# Reading a minibinder interface on a bacterial conjugal transfer protein

The starting design is a helical minibinder of 63 residues, modelled against a largely helical surface of a bacterial conjugal transfer protein.

The target sequence, possibly one domain of that protein: MPVHLPPDLNQTRAVCIEAASARYQVPAALIRAVIRQENGCGKRGATNKNGTTDLGCMQINSSHLPWLRGYGITATLVQNDDCLNIQLGAYLLRRSLDAGPDFWRGVGGYNSGTYSAKKEAVNKHYRMQVWDHLVNIWQGR

The starting binder: MELTPFEKVVKKVKKALAKNPKIKRAEIILILWFLRSTADNDDVSEEKKAKIAKMILKKVKKQ

This is the structural model for those sequences.
């Protein structure tokens, strides 16, 4: 078992998670579970098959960079500013929850995008992993 | 209609929350949200749902 704290228990990130939870009406525990699942704080993810990358704590996809640049938000900032990253991730998670056919398929949609029957298997894989993180969080782990 | 084992435990959790003045409103909201999300998770067996609810009940009573 790793001896390091889970990435969501960092003091600065914990404050940012509560703020993002309040702003976007996403349960803080769900944000924490997604951060654990993505495990990307301070990192640039591997290049996806479509040439995009995923950035920072909540693995914000680089396809969002064009519109973020309109607000002066750079890729480096998204990768390394945990609070900005968590705000952006909570916003995107809120949209995914609203777009899904139900709550849990909305959670899976954070990973796999717009739900369709063809995406059920990949959606299920992601939402079950997030569920496992939620259980761990409630167990104090 | 008969309550499932999960639903029976959820009723106990709600009673325990009402009795415990030390549990803050924000925590009550998160507990109820988590129980609802568990109920709505069709990937989780009824047996495991009941185990999760029992875990929550223990935490609420211990606090």
């Amino acid at each position: 078992m790793p001896v390091h704290l889970p990435p969501d228990l960092n003091q600065t990130r914990a404050v940012c998670i509560e703020a993002a939870s309040a702003r976007y009406q996403v349960p803080a525990a769900l944000i924490r579970a997604v951060i654990r699942q993505e495990n990307g704080c301070g990192k640039r993810g591997a290049t996806n098959k479509n040439g995009t990358t995923d950035l920072g704590c909540m693995q914000i996809n680089s396809s969002h960079l064009p519109w973020l640049r309109g607000y002066g938000i750079t890729a480096t900032l998204v990768q390394n500013d945990d609070c900005l990253n968590i705000q952006l991730g909570a916003y995107l998670l809120r949209r995914s929850l609203d777009a899904g056919p139900d709550f849990w398929r909305g959670v899976g949609g954070y990973n796999s995008g717009t739900y369709s029957a063809k995406k059920e298997a990949v959606n299920k894989h992601y939402r079950m992993q997030v569920w496992d993180h939620l259980v761990n969080i409630w167990q104090g782990r | 209609m008969e309550l499932t084992p999960f639903e029976k435990v959820v009723k106990k959790v709600k009673k325990a929350l009402a009795k415990n003045p030390k549990i803050k409103r924000a925590e009550i909201i998160l507990i109820l949200w988590f129980l609802r999300s568990t109920a709505d998770n069709d990937d989780v067996s009824e047996e495991k749902k009941a185990k999760i609810a029992k875990m929550i009940l223990k935490k609420v009573k211990k606090q």

The binder's second helix supplies most of the interface. Its Trp33 rests against target Pro27, Leu30, Phe103 and Leu134, and its Phe34 against target Trp131, Leu134, Val135 and Trp138. In the following loop, binder Asp42 forms a salt bridge with target Arg105, as binder Asp43 does with target Lys124 and Arg127. The third helix adds contacts around target Trp138.

The structures are computed, as is every verdict on whether binding rises, falls or holds. Each variant is built from, and compared with, the baseline, meaning the best design so far.

## p.Phe34His and p.Lys59Thr

With p.Phe34His and p.Lys59Thr, predicted binding is greatly reduced. In the baseline, binder Phe34 covers a hydrophobic patch and binder Lys59 hydrogen-bonds to the backbone of target Trp138. The variant has no reliable bound arrangement. Histidine's polarity or threonine's short reach could be responsible.

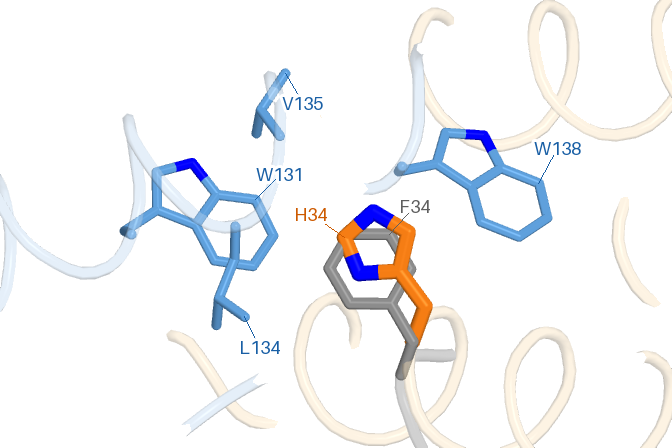
p.Phe34His beside target Trp131, Leu134, Val135 and Trp138, with the old side chain gray, the new one orange and target residues blue. In every panel, a dashed line is a polar contact in that particular model; some don't hold up in repeat predictions, and the text doesn't count them.

## p.Phe34Tyr

Alone, p.Phe34Tyr comes out far behind in the prediction, and the binder cannot be placed with confidence. Tyrosine adds only a hydroxyl to the ring. The patch around target Leu134 and Val135 may offer that group neither room nor a hydrogen-bond partner.

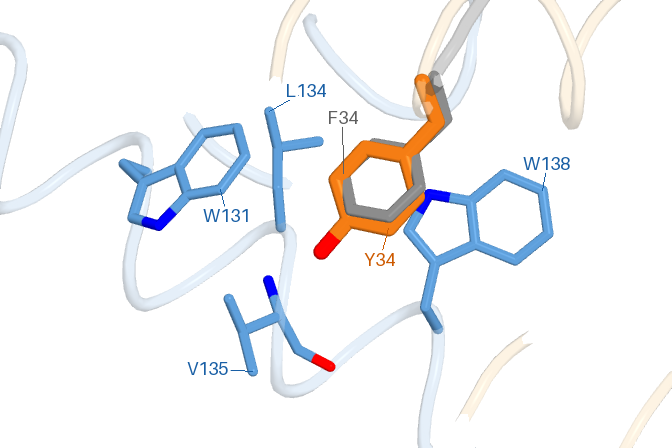
p.Phe34Tyr with target Trp131, Leu134, Val135 and Trp138.

## p.Ile31Thr

The replacement p.Ile31Thr leaves predicted binding about unchanged, so the starting design remains the baseline. Binder Ile31 leans on target Trp138, whereas the smaller threonine only grazes it. Binder Lys59 now lies against that ring, and binder Trp33 loses touch with target Leu30. Close packing from position 31 appears dispensable.

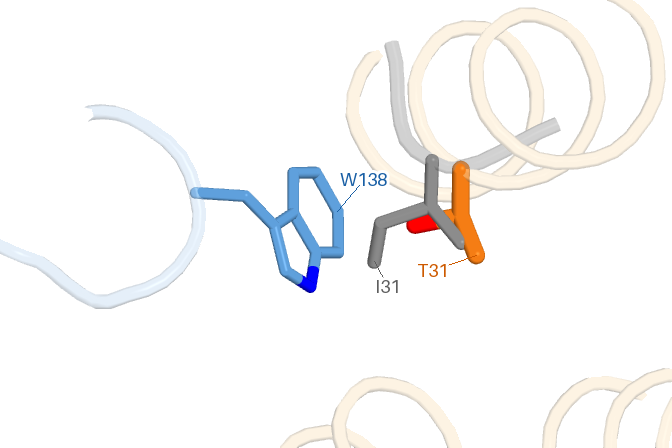
p.Ile31Thr next to target Trp138.

## p.Leu30Phe, p.Phe34Leu and p.Asp42Glu

The combination of p.Leu30Phe, p.Phe34Leu and p.Asp42Glu comes out ahead in the prediction and becomes the baseline.

Binder Phe30 keeps leucine's contact with target Trp138 and extends to target Ala29 and Ile137. Binder Glu42, longer than aspartate, pairs with target Arg127 as well as Arg105, although it approaches the negative target Glu120. Binder Leu34 retains only target Trp138 from phenylalanine's patch. That tryptophan also gains packing from binder Lys59 and loses it from binder Ile31. The gains seem to outweigh the losses, but no single replacement can take the credit.

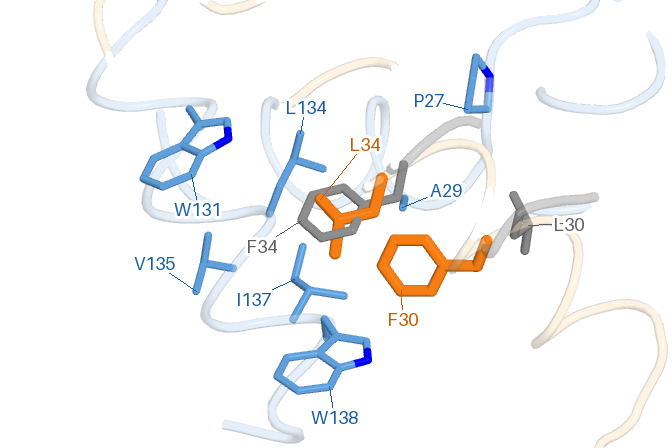
p.Leu30Phe and p.Phe34Leu among target Ala29, Trp131, Leu134, Ile137 and Trp138.

## p.Glu42Tyr

Predicted binding falls sharply with p.Glu42Tyr. Binder Glu42 pairs with target Arg105 and Arg127, while the tyrosine variant finds no dependable placement. A bulky, neutral ring probably suits this charged region less well than an acid does.

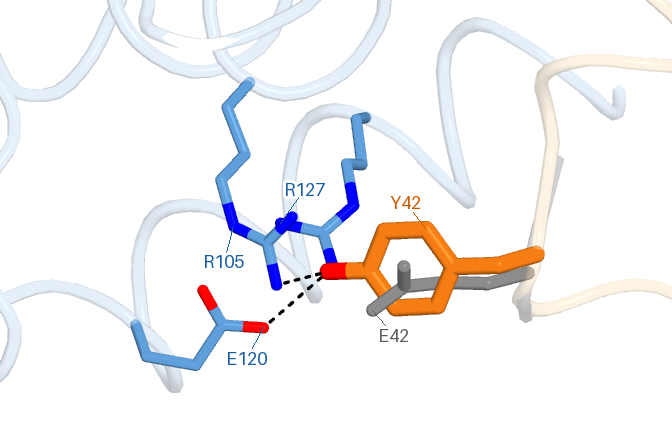
p.Glu42Tyr with target Arg105, Glu120 and Arg127.

## p.Asp40Glu

The p.Asp40Glu variant lands far behind in the prediction, with its position on the target uncertain. Binder Asp40, at the end of the second helix, only brushes target Trp104, and glutamate preserves its charge. The contacts do not explain the loss.

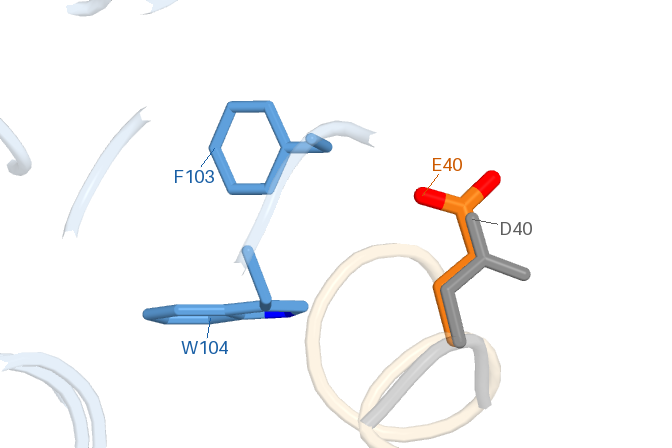
p.Asp40Glu near target Phe103 and Trp104.

## p.Ile31Val and p.Thr38Trp

Together, p.Ile31Val and p.Thr38Trp strongly reduce predicted binding and yield no trustworthy complex. In the baseline, binder Ile31 hardly reaches target Trp138, but binder Thr38 sits against target Trp131 and hydrogen-bonds to it. Tryptophan could crowd that spot and remove the bond, though its effect is not isolated.

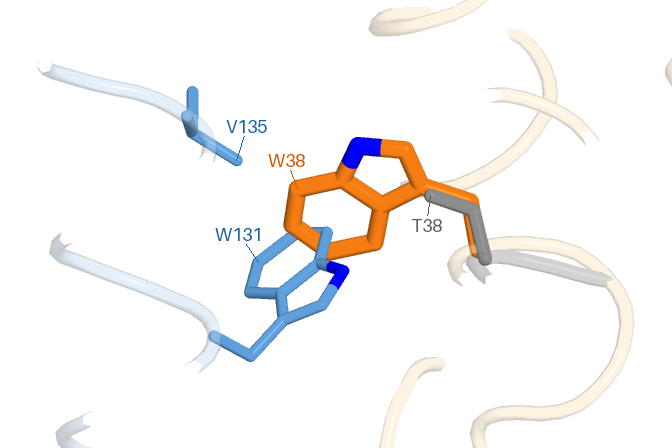
p.Thr38Trp, overlaid on the baseline pose, with target Trp131 and Val135.

## p.Asn41Ser, p.Val44Ile and p.Lys48Tyr

A variant carrying p.Asn41Ser, p.Val44Ile and p.Lys48Tyr comes out far behind in the prediction. Beforehand, binder Asn41 contacts target Trp104, and binder Val44 and Lys48 contact target Trp131. Afterwards, no placement is convincing. Added bulk around Trp131 is one possible cause, and a shorter side chain beside Trp104 is another.

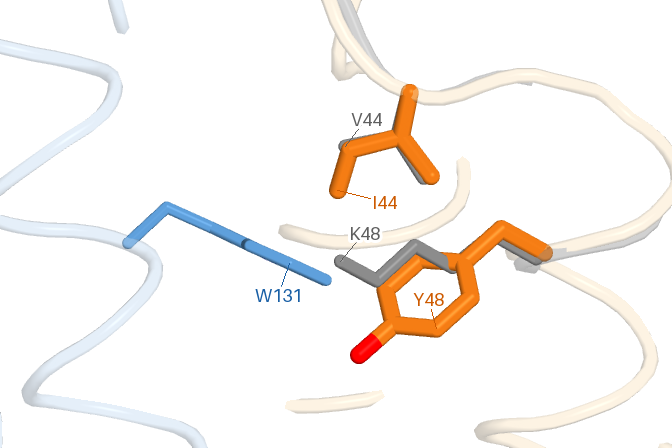
p.Lys48Tyr and p.Val44Ile, overlaid on the baseline pose, beside target Trp131.

## p.Leu34Gln, p.Asn41Glu and p.Ile52Leu

With p.Leu34Gln, p.Asn41Glu and p.Ile52Leu, predicted binding is roughly level, and the baseline stays.

The binder shifts, however. Its residue 34 moves from target Trp138 to Phe103, and its residue 41 trades contact with target Trp104 for a salt bridge to target Arg127. Binder Leu52 meets target Trp104, Trp131 and Trp138, where isoleucine meets Trp131 and Val135. Binder Phe30 leaves its former partners for target Leu97, and binder Trp33 gains target Leu97 and Asp102. Similar predictions can therefore conceal different interfaces.

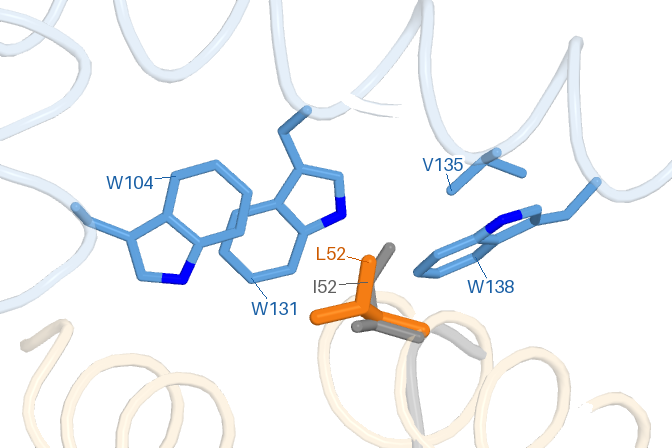
p.Ile52Leu, with the old binder overlaid on the new pose, among target Trp104, Trp131, Val135 and Trp138.

## p.Phe30Leu and p.Trp33Tyr

Pairing p.Phe30Leu with p.Trp33Tyr greatly reduces predicted binding and leaves the complex unresolved. Leucine may give up binder Phe30's reach to target Ala29 and Ile137. Tyrosine may fill binder Trp33's place against target Pro27, Phe103 and Leu134 poorly. Since the starting design docks with leucine at position 30, suspicion leans toward the tyrosine, without proof.

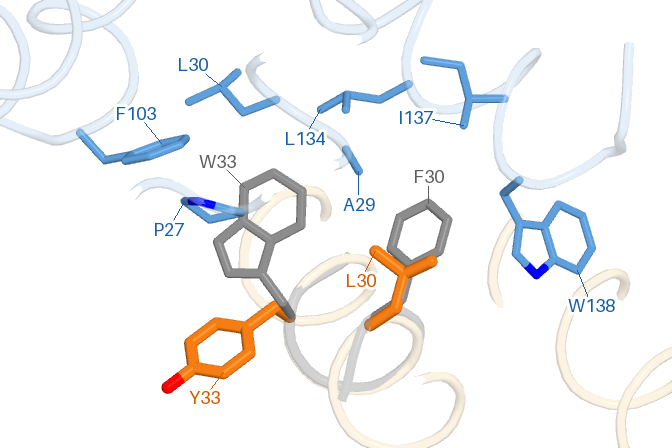
p.Phe30Leu and p.Trp33Tyr, overlaid on the baseline pose, with target Pro27, Ala29, Phe103, Leu134, Ile137 and Trp138.

## p.Ile31Tyr and p.Asp43Asn

The replacements p.Ile31Tyr and p.Asp43Asn put the variant far behind in the prediction, without a reliable pose. Binder Asp43 lies against target Lys124 and Met128 and forms a salt bridge with target Arg127, which neutral asparagine cannot do. A large ring at binder position 31, near target Trp138, may also contribute.

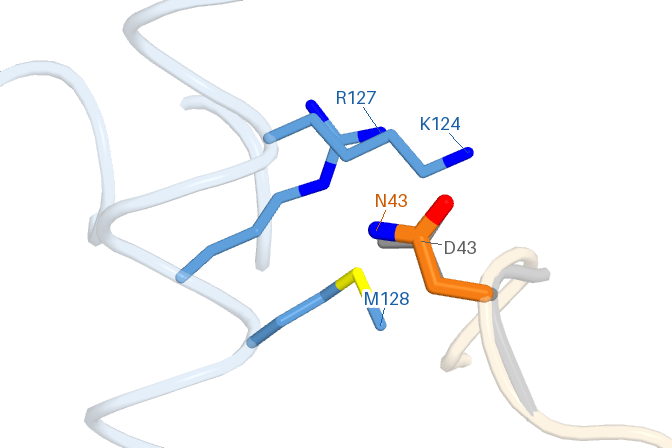
p.Asp43Asn, overlaid on the baseline pose, with target Lys124, Arg127 and Met128.

## p.Met55Phe

With p.Met55Phe, predicted binding is severely reduced, and the binder has no well-defined seat. Binder Met55 reaches from the third helix to target Trp138 and Gln139. Its flexible chain may adapt to that surface in a way that a rigid ring cannot.

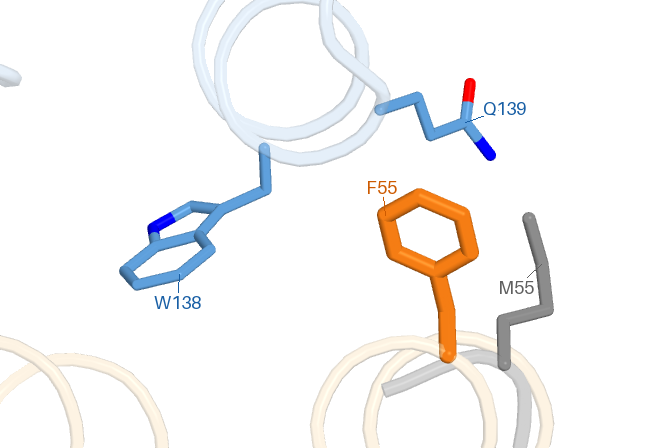
p.Met55Phe beside target Trp138 and Gln139.

## p.Asp40Ile

The p.Asp40Ile variant comes out behind in the prediction. Binder Ile40 settles against target Phe103, whereas aspartate merely skims target Trp104, so the contacts do not account for the decline. Since glutamate also fares poorly, aspartate may help shape the binder's turn from helix into loop.

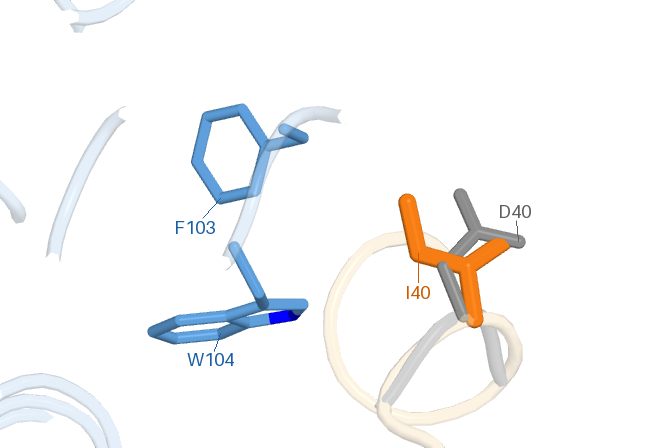
p.Asp40Ile with target Phe103 and Trp104.

## p.Lys48His

Introducing p.Lys48His sharply reduces predicted binding, and no credible complex emerges. Binder Lys48 lies against target Trp131. Lysine's long chain and positive charge can both complement an aromatic ring, and the shorter, mostly neutral histidine may be a poor substitute.

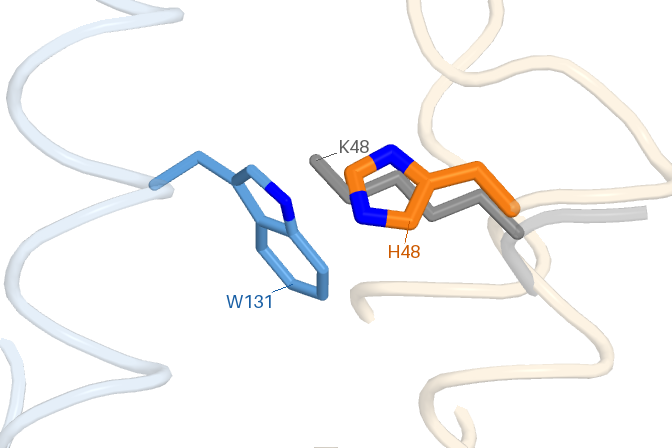
p.Lys48His next to target Trp131.

## p.Leu34Phe

With p.Leu34Phe, predicted binding is improved, giving a new baseline that also retains binder Phe30 and Glu42. Leucine reaches only target Trp138, while the restored ring also covers target Trp131, Leu134 and Val135. Binder Met55 loses its contact with target Gln139.

Broader hydrophobic coverage is the likely benefit. This single replacement also suggests that the earlier triple variant advanced despite its leucine at position 34. A favorable combination can carry an unfavorable member.

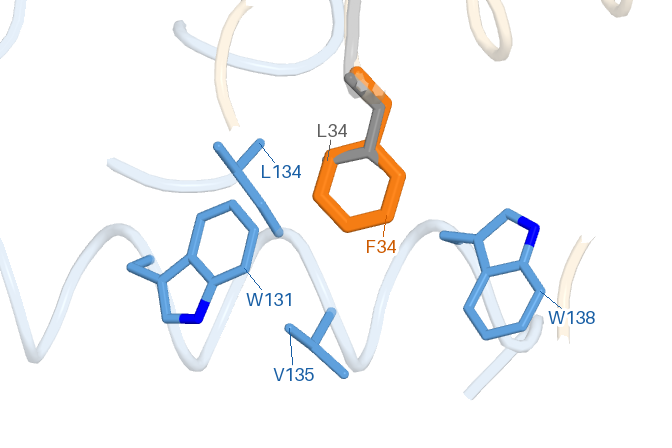
p.Leu34Phe among target Trp131, Leu134, Val135 and Trp138.

## p.Val9Leu

The replacement p.Val9Leu makes little difference to predicted binding and is not kept. Binder position 9 lies in the first helix, where neither hydrophobic side chain makes lasting contact with the target.

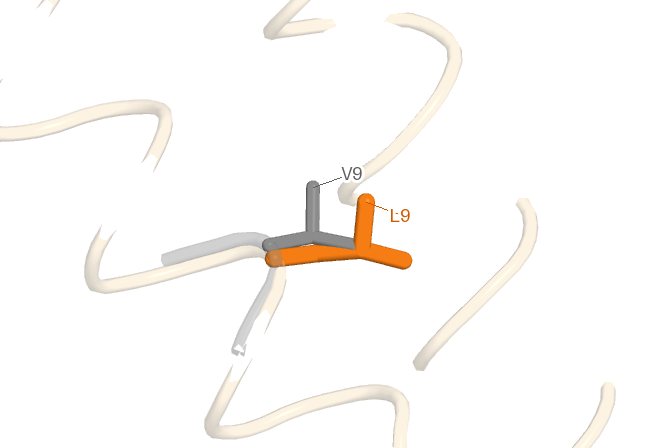
p.Val9Leu, with no target residue near enough to be drawn.

## p.Phe30Glu and p.Ser37Ala

Combining p.Phe30Glu with p.Ser37Ala improves predicted binding, and both enter the baseline.

Binder Glu30 gives up phenylalanine's contacts with target Ala29 and Ile137, keeps target Trp138 and gains target Pro27. It also hydrogen-bonds to the backbone of target Ala28. Glutamate may suit this spot because its methylene groups can pack while its carboxylate accepts a hydrogen bond.

Binder Ala37 keeps serine's packing and backbone hydrogen bond with target Trp104, and alanine generally favors a helix. Elsewhere, binder Ile31 regains target Trp138 and binder Asp43 recovers its salt bridge to target Lys124. Binder Phe34 and Lys59 no longer press against target Val135 and Trp138, respectively. Either replacement, or both, could underlie the gain.

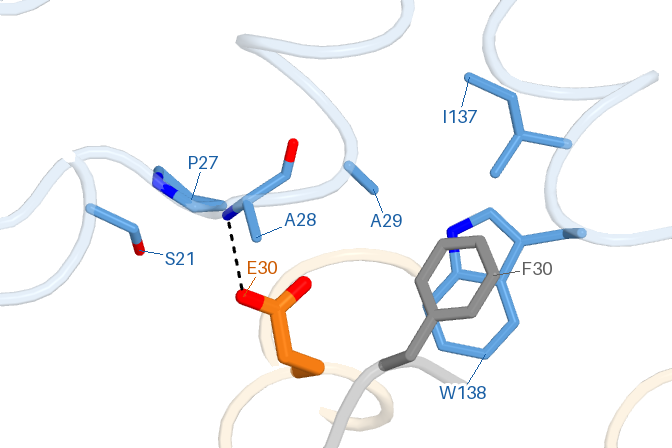
p.Phe30Glu with target Pro27, Ala28, Ala29, Ile137 and Trp138.

## p.Asp43Ile

On its own, p.Asp43Ile comes out far behind in the prediction, with no secure placement. Binder Asp43 touches target Met128 and forms salt bridges with target Lys124 and Arg127. Isoleucine offers those charges no partner. Together with the earlier asparagine-containing variant, this suggests that negative charge matters here.

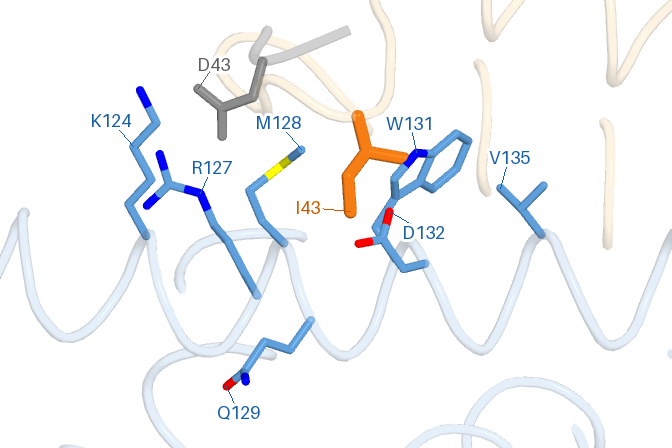
p.Asp43Ile, overlaid on the baseline pose, with target Lys124, Arg127, Met128 and Trp131.

## p.Glu42Asp

After p.Glu42Asp, predicted binding is essentially unchanged, and the baseline keeps glutamate. Binder Glu42 bridges to target Arg105 and Arg127, whereas the shorter aspartate makes no persistent contact. Those bridges may add little, or their loss may be offset by less repulsion from target Glu120. Lost bridges alone are thus unlikely to explain the tyrosine result at this position.

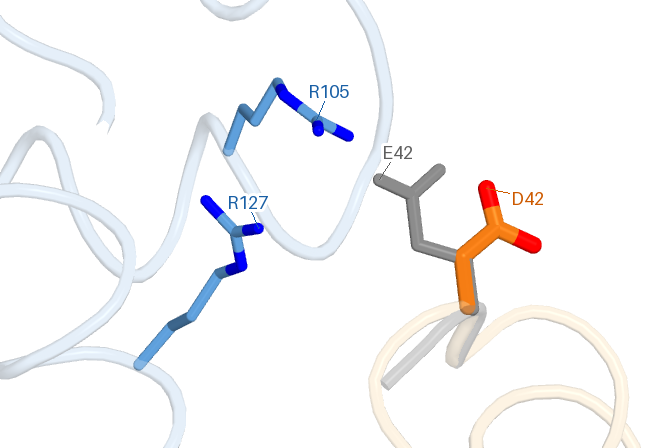
p.Glu42Asp near target Arg105 and Arg127.

## The resulting design and what the target favors

The best design overall carries p.Leu30Glu, p.Ser37Ala and p.Asp42Glu relative to the start. It comes out far ahead of the start in the prediction, with a confidently modelled interface.

Its sequence: MELTPFEKVVKKVKKALAKNPKIKRAEIIEILWFLRATADNEDVSEEKKAKIAKMILKKVKKQ

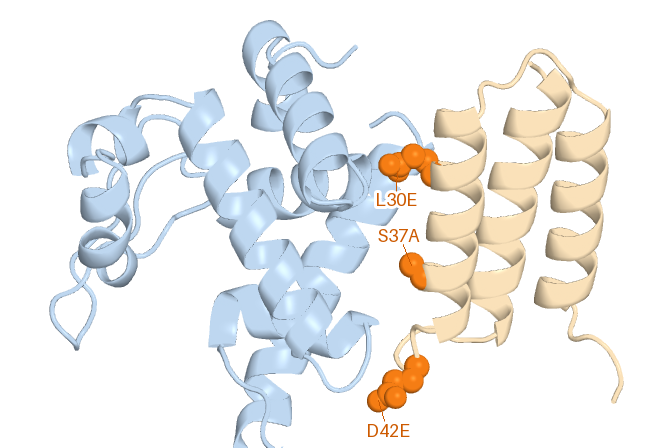
The whole final complex, with the target pale blue, the binder pale orange and side chains that differ from the start as orange spheres.

The predictions favor a helix that lays binder Trp33 and Phe34 across the hydrophobic surface around target Phe103, Trp131, Leu134 and Trp138. The evidence is clearest at binder position 34, where phenylalanine outperforms both leucine and tyrosine. Binder Glu30, reaching the target backbone, and the small Ala37, against target Trp104, are favored as a pair.

In the binder's loop, the predictions favor aspartate at 43, facing target Lys124 and Arg127, and either acid at 42. Around target Trp131 and Trp138, they support keeping binder Lys48 and Met55 long and flexible and, less certainly, binder Thr38 and Val44 small. Binder position 31 tolerates threonine, and position 9 leucine.

The replacements to avoid, by these predictions, are tyrosine at binder position 34 or 42, isoleucine at 43, histidine at 48, phenylalanine at 55, and glutamate or isoleucine in place of Asp40, even though that aspartate has little contact with the target.